# A minibinder on the strand edge and loops of a minor tail protein

The binder covers a surface of a minor tail protein made up of a short exposed strand, a hydrophobic patch and several loops, one of them rich in basic residues. All structures and outcomes described here come from computation, and none has been measured.

Target sequence: MTDNTRDVPFKKRDPLYQGIHHNIPWCIYQAPLNGVLNGYARIPHGHTIDVDQLEVHGGITYGGGESSGWIGFDTAHAGDLWDIDELRDRVGVHISEHGYWWHAQELSMRSGASWERTWTVDALKAEVFRLCDQIAAATDAKAGA

Starting binder: RRYLISISDFLINGRVLSFRIFFEDGKYVIYLYIYKDPMPPPRYKVPDDVFVLGSADDEEDAEFLAAKLAFAIFELLR

The 78-residue binder lays its first strand along the target's Thr61, Tyr62 and Ala76 to Ala78, and also against Leu33 and Asn34. Its helix reaches the target's Phe10, Lys12, Arg13 and Pro32. All mutations are in the binder, and each variant is made from and compared with the parent sequence, meaning the best design up to that point.

## The first strand and the binder's loops

Y3Q and I5R both alter the first strand, where Tyr3 grazes the target's Glu66 and Ile5 rests on its Tyr62. The grip of this variant on the target is predicted to tighten greatly, and it becomes the parent sequence. Arg5 still lies against Tyr62 and adds a backbone hydrogen bond with the target's Thr61, while Gln3 only brushes Gly64. Better strand pairing may contribute, although this variant cannot separate the two mutations.

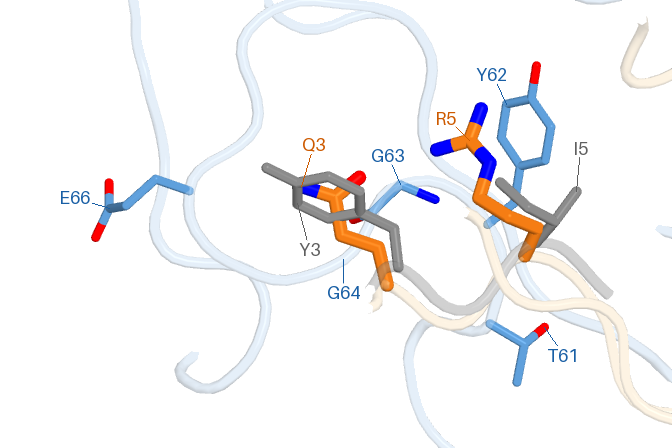
I5R and Y3Q near the target's Thr61, Tyr62, Gly64 and Glu66, with old side chains gray, new ones orange and target residues blue. In every panel, a dashed line is a polar contact in that particular model; the description keeps to bonds found in a majority of the models.

D58S and R78K change loop residues: Asp58 forms a salt bridge with the target's Lys12, and Arg78 has no stable partner. Against the parent sequence, the pair likely loses on predicted binding. Neither new residue holds a steady contact. The missing salt bridge is a plausible cause, but R78K may share the cost.

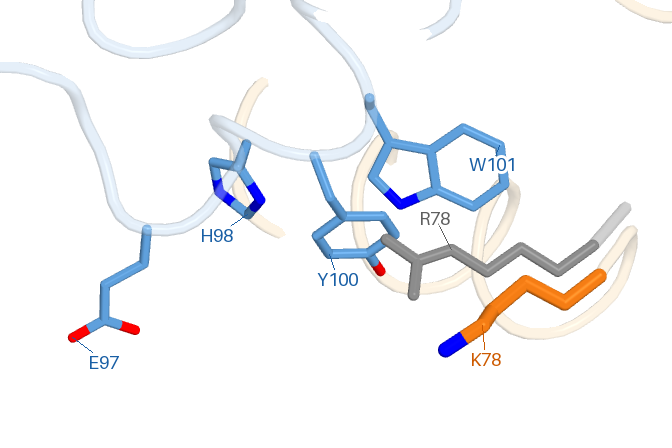
R78K near the target's Glu97, His98, Tyr100 and Trp101.

P40W replaces a loop proline that sits against the target's Ala78 and Trp115. The modelled complex is much looser than with the parent sequence. Trp40 touches the same residues, but the binder's Val16 leaves Ala78 and its Glu59 leaves Tyr62. A bulky ring in place of a rigid proline may disturb how the binder is seated.

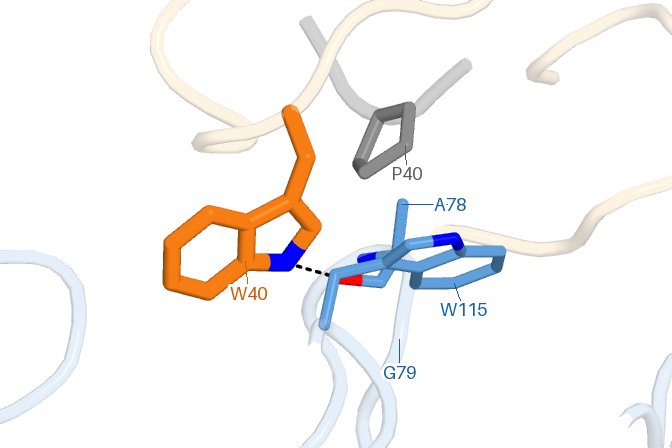
P40W with the target's Ala78, Gly79 and Trp115.

R5F exchanges the arginine that contacts the target's Thr61 and Tyr62 for an aromatic residue. The predicted grip loosens sharply. Phe5 still meets Tyr62, but the backbone bond with Thr61 disappears, and the binder's Phe19 comes away from Leu33. Hydrophobic contact with the tyrosine apparently cannot stand in for arginine.

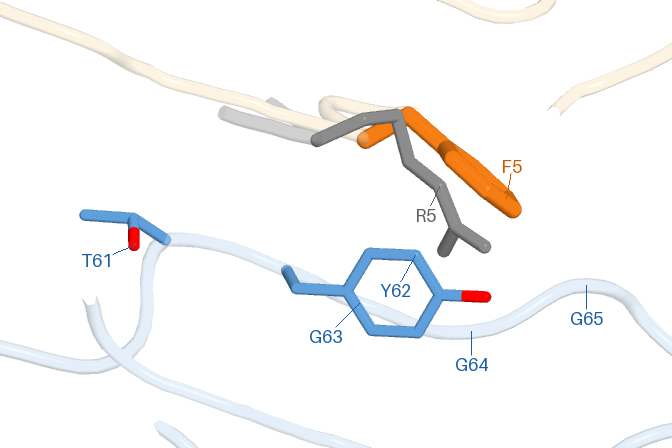
R5F beside the target's Thr61 to Gly65.

R5I restores the original residue at that same site, alongside S55E at a strand position with no lasting target contact. Against the parent sequence, this variant is predicted to lose heavily on binding. It has no reliable placement on the target. The result fits a preference for Arg5, though the added glutamate could also be responsible.

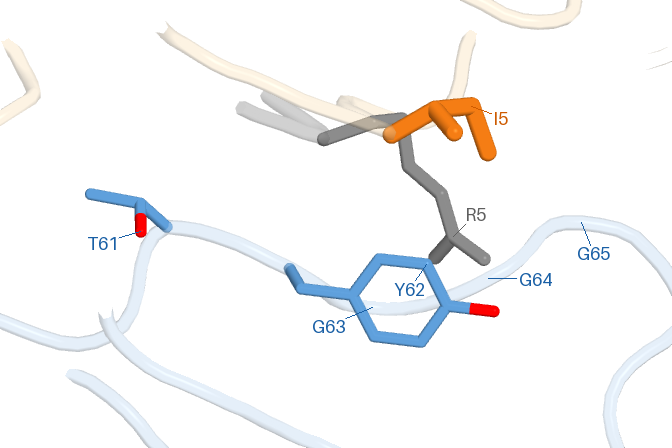
R5I beside the target's Thr61 to Gly65.

## The helix and the surface around Leu33

E60A shortens a helix glutamate that lies against the target's Phe10 and Lys12, hydrogen-bonds to the backbone of Lys11 and Lys12, and pairs with Arg13. The complex is expected to be far looser than with the parent sequence. No dependable binding position emerges. Alanine has neither the reach nor the charge for these interactions, which suggests that Glu60 anchors the helix to the basic loop.

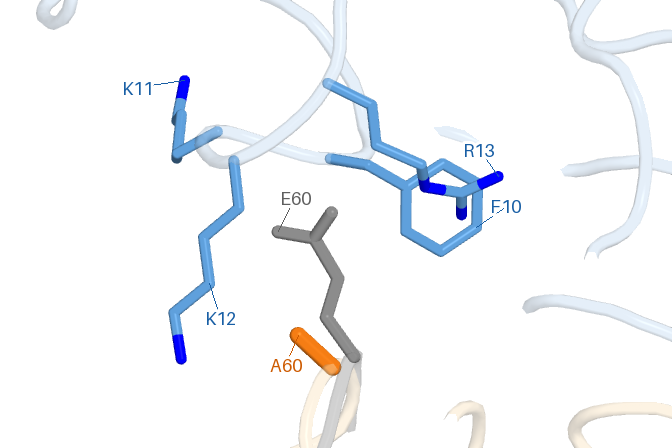
E60A, laid onto the parent's pose, with the target's Phe10, Lys11, Lys12 and Arg13.

F10W enlarges the binder's Phe10, which nestles against the target's Leu33 and Asn34. The modelled grip slackens considerably. Trp10 gives up both partners and only skims the target's Trp101, while the binder's Ala70 also leaves Leu33. The larger indole probably cannot sit where the phenyl ring does.

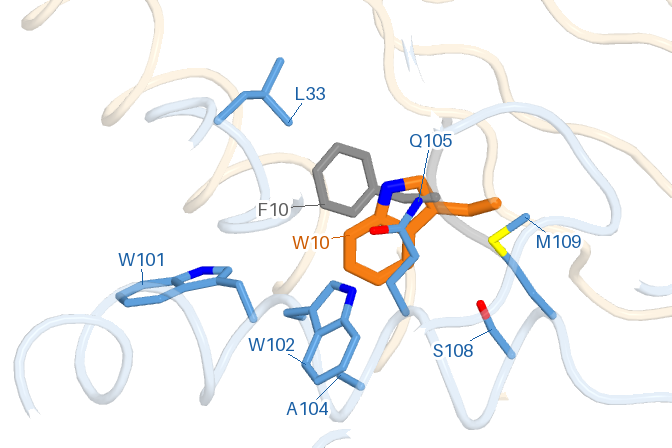
F10W among the target's Leu33, Trp101, Ala104 and Gln105.

P38V alters a loop residue with no persistent target contact, and F64K replaces a helix residue resting on the target's Arg13 and Pro32. Against the parent sequence, the variant likely loses by a wide margin on predicted binding. Its placement is uncertain. Lysine would remove an aromatic surface and bring positive charge close to Arg13, but losing the proline may also unsettle the binder's loop.

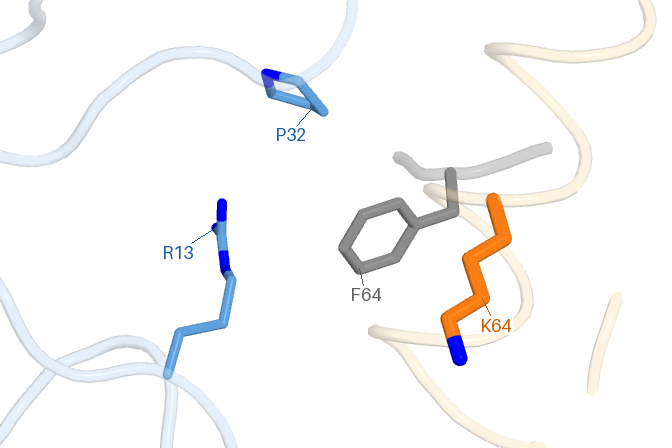
F64K next to the target's Arg13 and Pro32.

R5K keeps the positive charge at the strand position that meets the target's Thr61 and Tyr62. The computed complex is looser than with the parent sequence. Lys5 retains the backbone bond with Thr61 but no longer lies against Tyr62. Charge alone thus seems insufficient, and arginine's flat guanidinium group may suit the tyrosine ring better than lysine's amine does.

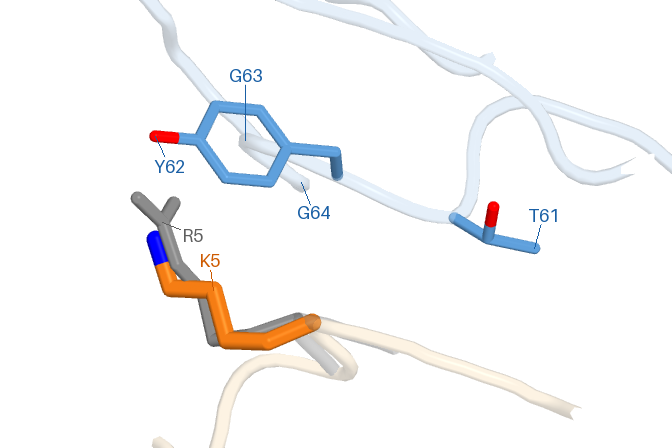
R5K beside the target's Thr61 to Gly64.

F19L trims a second-strand residue touching the target's Leu33, while E60M replaces the glutamate bound to the basic loop. The grip is predicted to loosen greatly. The variant finds no well-defined position on the target. Methionine has length but no carboxylate, so the result agrees with E60A in pointing to the acid, although F19L is not tested alone.

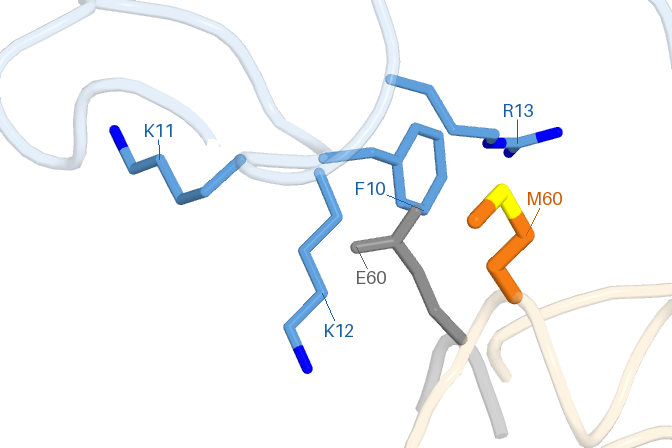
E60M with the target's Phe10, Lys11, Lys12 and Arg13.

## The strand edge and its surroundings

I7T puts a smaller, polar residue in place of Ile7, which contacts the target's Thr61 and His77 and makes a backbone hydrogen bond to Asp74. Against the parent sequence, I7T is expected to lose badly on binding. Thr7 keeps only Thr61, and nearby the binder's Asp9 loses Ala78 and its Phe10 loses Asn34. A larger side chain may be needed to span this site and steady the strand.

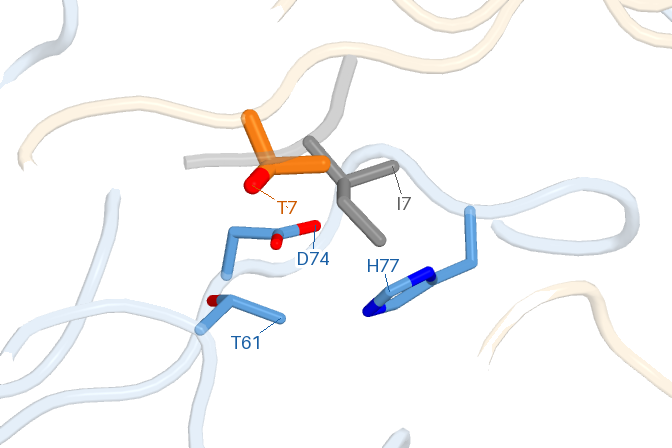
I7T with the target's Thr61, Asp74 and His77.

L4M changes a strand leucine that leans on the target's Thr61. The modelled complex is tighter than before, and this variant becomes the parent sequence. Met4 keeps Thr61 and gains a backbone hydrogen bond with the target's Gly63, while the binder's Ile7 settles against Asp74. The unbranched side chain may let the strands lie closer. The gain comes even though the binder's Pro40 leaves Ala78 and Trp115.

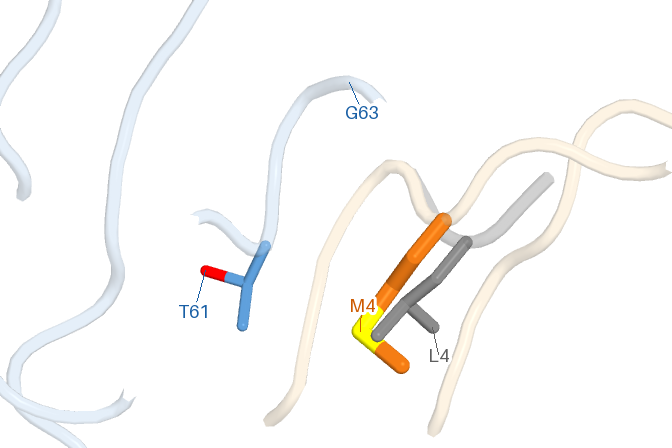
L4M beside the target's Thr61 and Gly63.

F74I alters a helix residue that has no steady contact with the target. The predicted grip loosens. Ile74 has no steady partner either, so direct contacts do not explain the result. The binder's Phe19 and Ala70 both leave the target's Leu33, hinting at an indirect effect on how the helix sits.

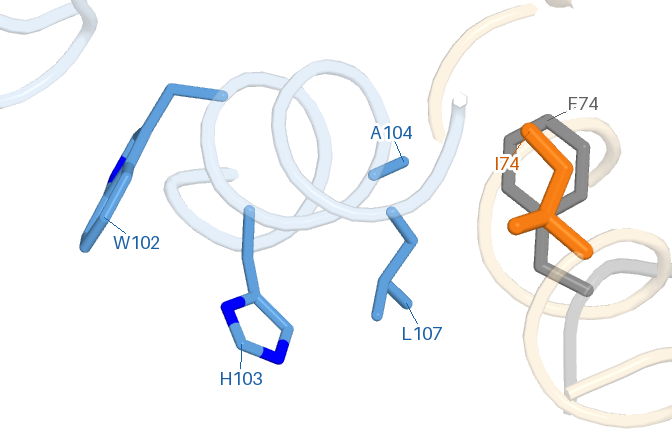
F74I near the target's Trp102, His103, Ala104 and Leu107.

R5K is next combined with D9N. Here Arg5 hydrogen-bonds to the target's Thr61 and Tyr62, while Asp9 pairs with the backbone of Ala76, touches His77 and Ala78, and bonds to the Ala78 backbone. Against the parent sequence, the variant likely loses heavily on predicted binding. No trustworthy placement is found. R5K alone costs less in the earlier parent, which suggests, without isolating it, an added penalty for neutralizing Asp9.

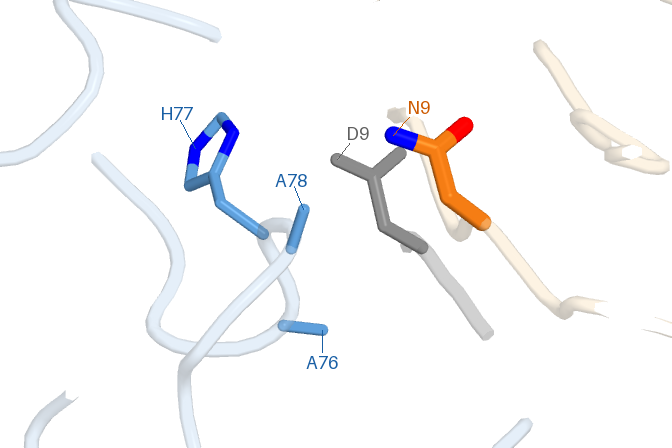
D9N with the target's Ala76, His77 and Ala78.

S6H and L11D both fall in the first strand, where Ser6 makes a backbone hydrogen bond with the target's Thr61 and Leu11 grazes Ser111. The complex is predicted to be much looser than with the parent sequence. The binder shifts: His6 meets the target's Thr61, Asp74 and His77, and Asp11 touches Met109 but lies near the like-charged Glu106. The binder's Met4 and Arg5 lose their backbone pairing. Crowding at position 6, repulsion at position 11, or both may displace the strand.

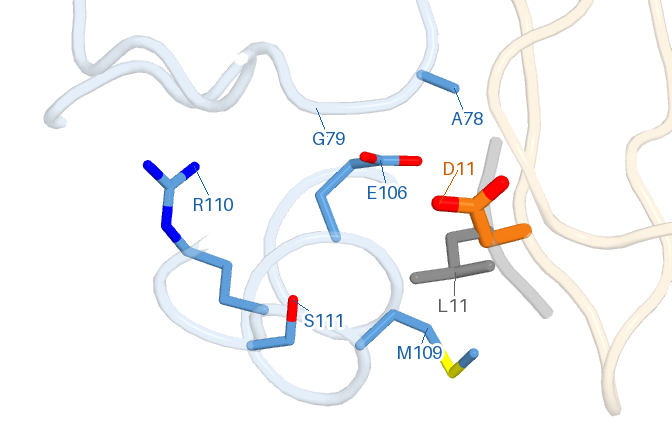
L11D near the target's Ala78, Glu106, Met109 and Ser111.

I7Y replaces the isoleucine lying on the target's Thr61, Asp74 and His77, and L11I replaces the leucine at the edge of Ser111. The modelled grip tightens, and the variant becomes the parent sequence. Tyr7 covers the same residues, Ile11 reaches the target's Ala78, and the binder's Gln3 engages Gly63 and Gly64. Backbone bonds from binder positions 5, 6 and 7 are lost, so improved packing may outweigh them. Neither mutation can be credited alone.

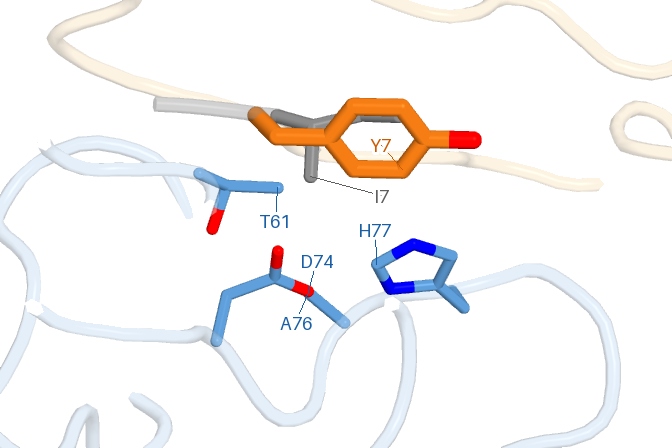
I7Y with the target's Thr61, Asp74, Ala76 and His77.

R43A removes a loop arginine that currently has no stable partner, and A70R enlarges a helix alanine just touching the target's Leu33. Against the parent sequence, the pair is expected to lose substantially on binding. The binder moves, with Ala43 brushing the target's Gly58 and Thr61, and Arg70 making only glancing contact with Leu33, Asn34, Trp101 and Gln105. The binder's Phe10 leaves Asn34 and its Glu59 loses the bond to Tyr62. A long, charged side chain may fit poorly beside Leu33, though R43A could contribute.

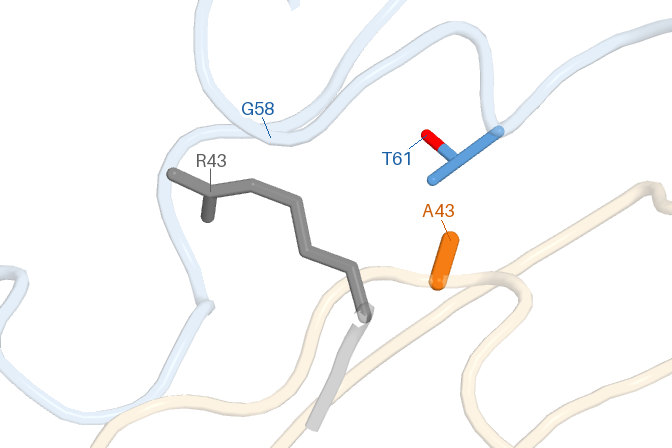
R43A near the target's Gly58 and Thr61, with the old binder laid onto the new pose.

## What the target wants from a binder

The best design carries Y3Q, L4M, I5R, I7Y and L11I. It is predicted to bind far more tightly than the starting binder, and its interface is modelled with confidence.

Final binder: RRQMRSYSDFIINGRVLSFRIFFEDGKYVIYLYIYKDPMPPPRYKVPDDVFVLGSADDEEDAEFLAAKLAFAIFELLR

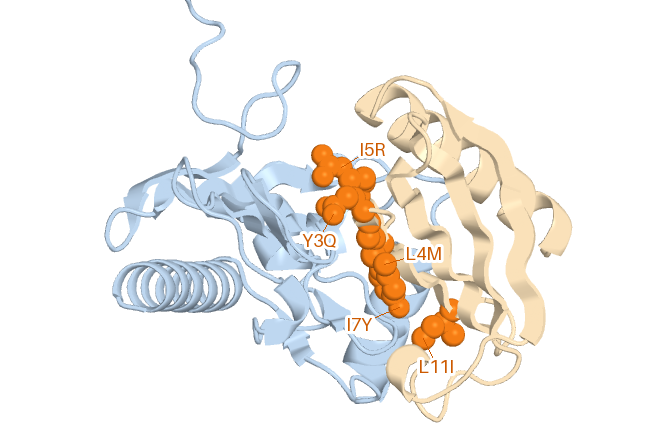
The whole final complex, with the target pale blue, the binder pale orange and side chains that differ from the start as orange spheres.

The predictions favor a first strand fitted closely along the target's Thr61 to Gly64 and Asp74 to Ala78. On the binder, they prefer methionine to leucine at position 4, arginine at position 5 against Tyr62, and a sizeable side chain at position 7 across Thr61, Asp74 and His77. Gln3, Tyr7 and Ile11 belong to the best design, but each arrives with another mutation. Binder Asp9, bonded to the target's backbone at Ala76 and Ala78, also appears worth keeping.

Around the target's Pro32 and Leu33, the predictions favor well-fitted nonpolar residues, most clearly phenylalanine at binder position 10, with weaker evidence for Phe19, Phe64 and a small residue at 70. The target's basic loop favors acids, above all binder Glu60 and probably Asp58. Binder Pro40 and Phe74 are also best retained, and the latter rests on the target's Tyr100 in the final complex.

The predictions argue against neutralizing binder position 60, shrinking position 7 to threonine, exchanging Arg5 even for lysine, or placing tryptophan at 10 or 40. More tentatively, they disfavor positive charge near the target's Arg13 or Leu33 and negative charge near its Glu106.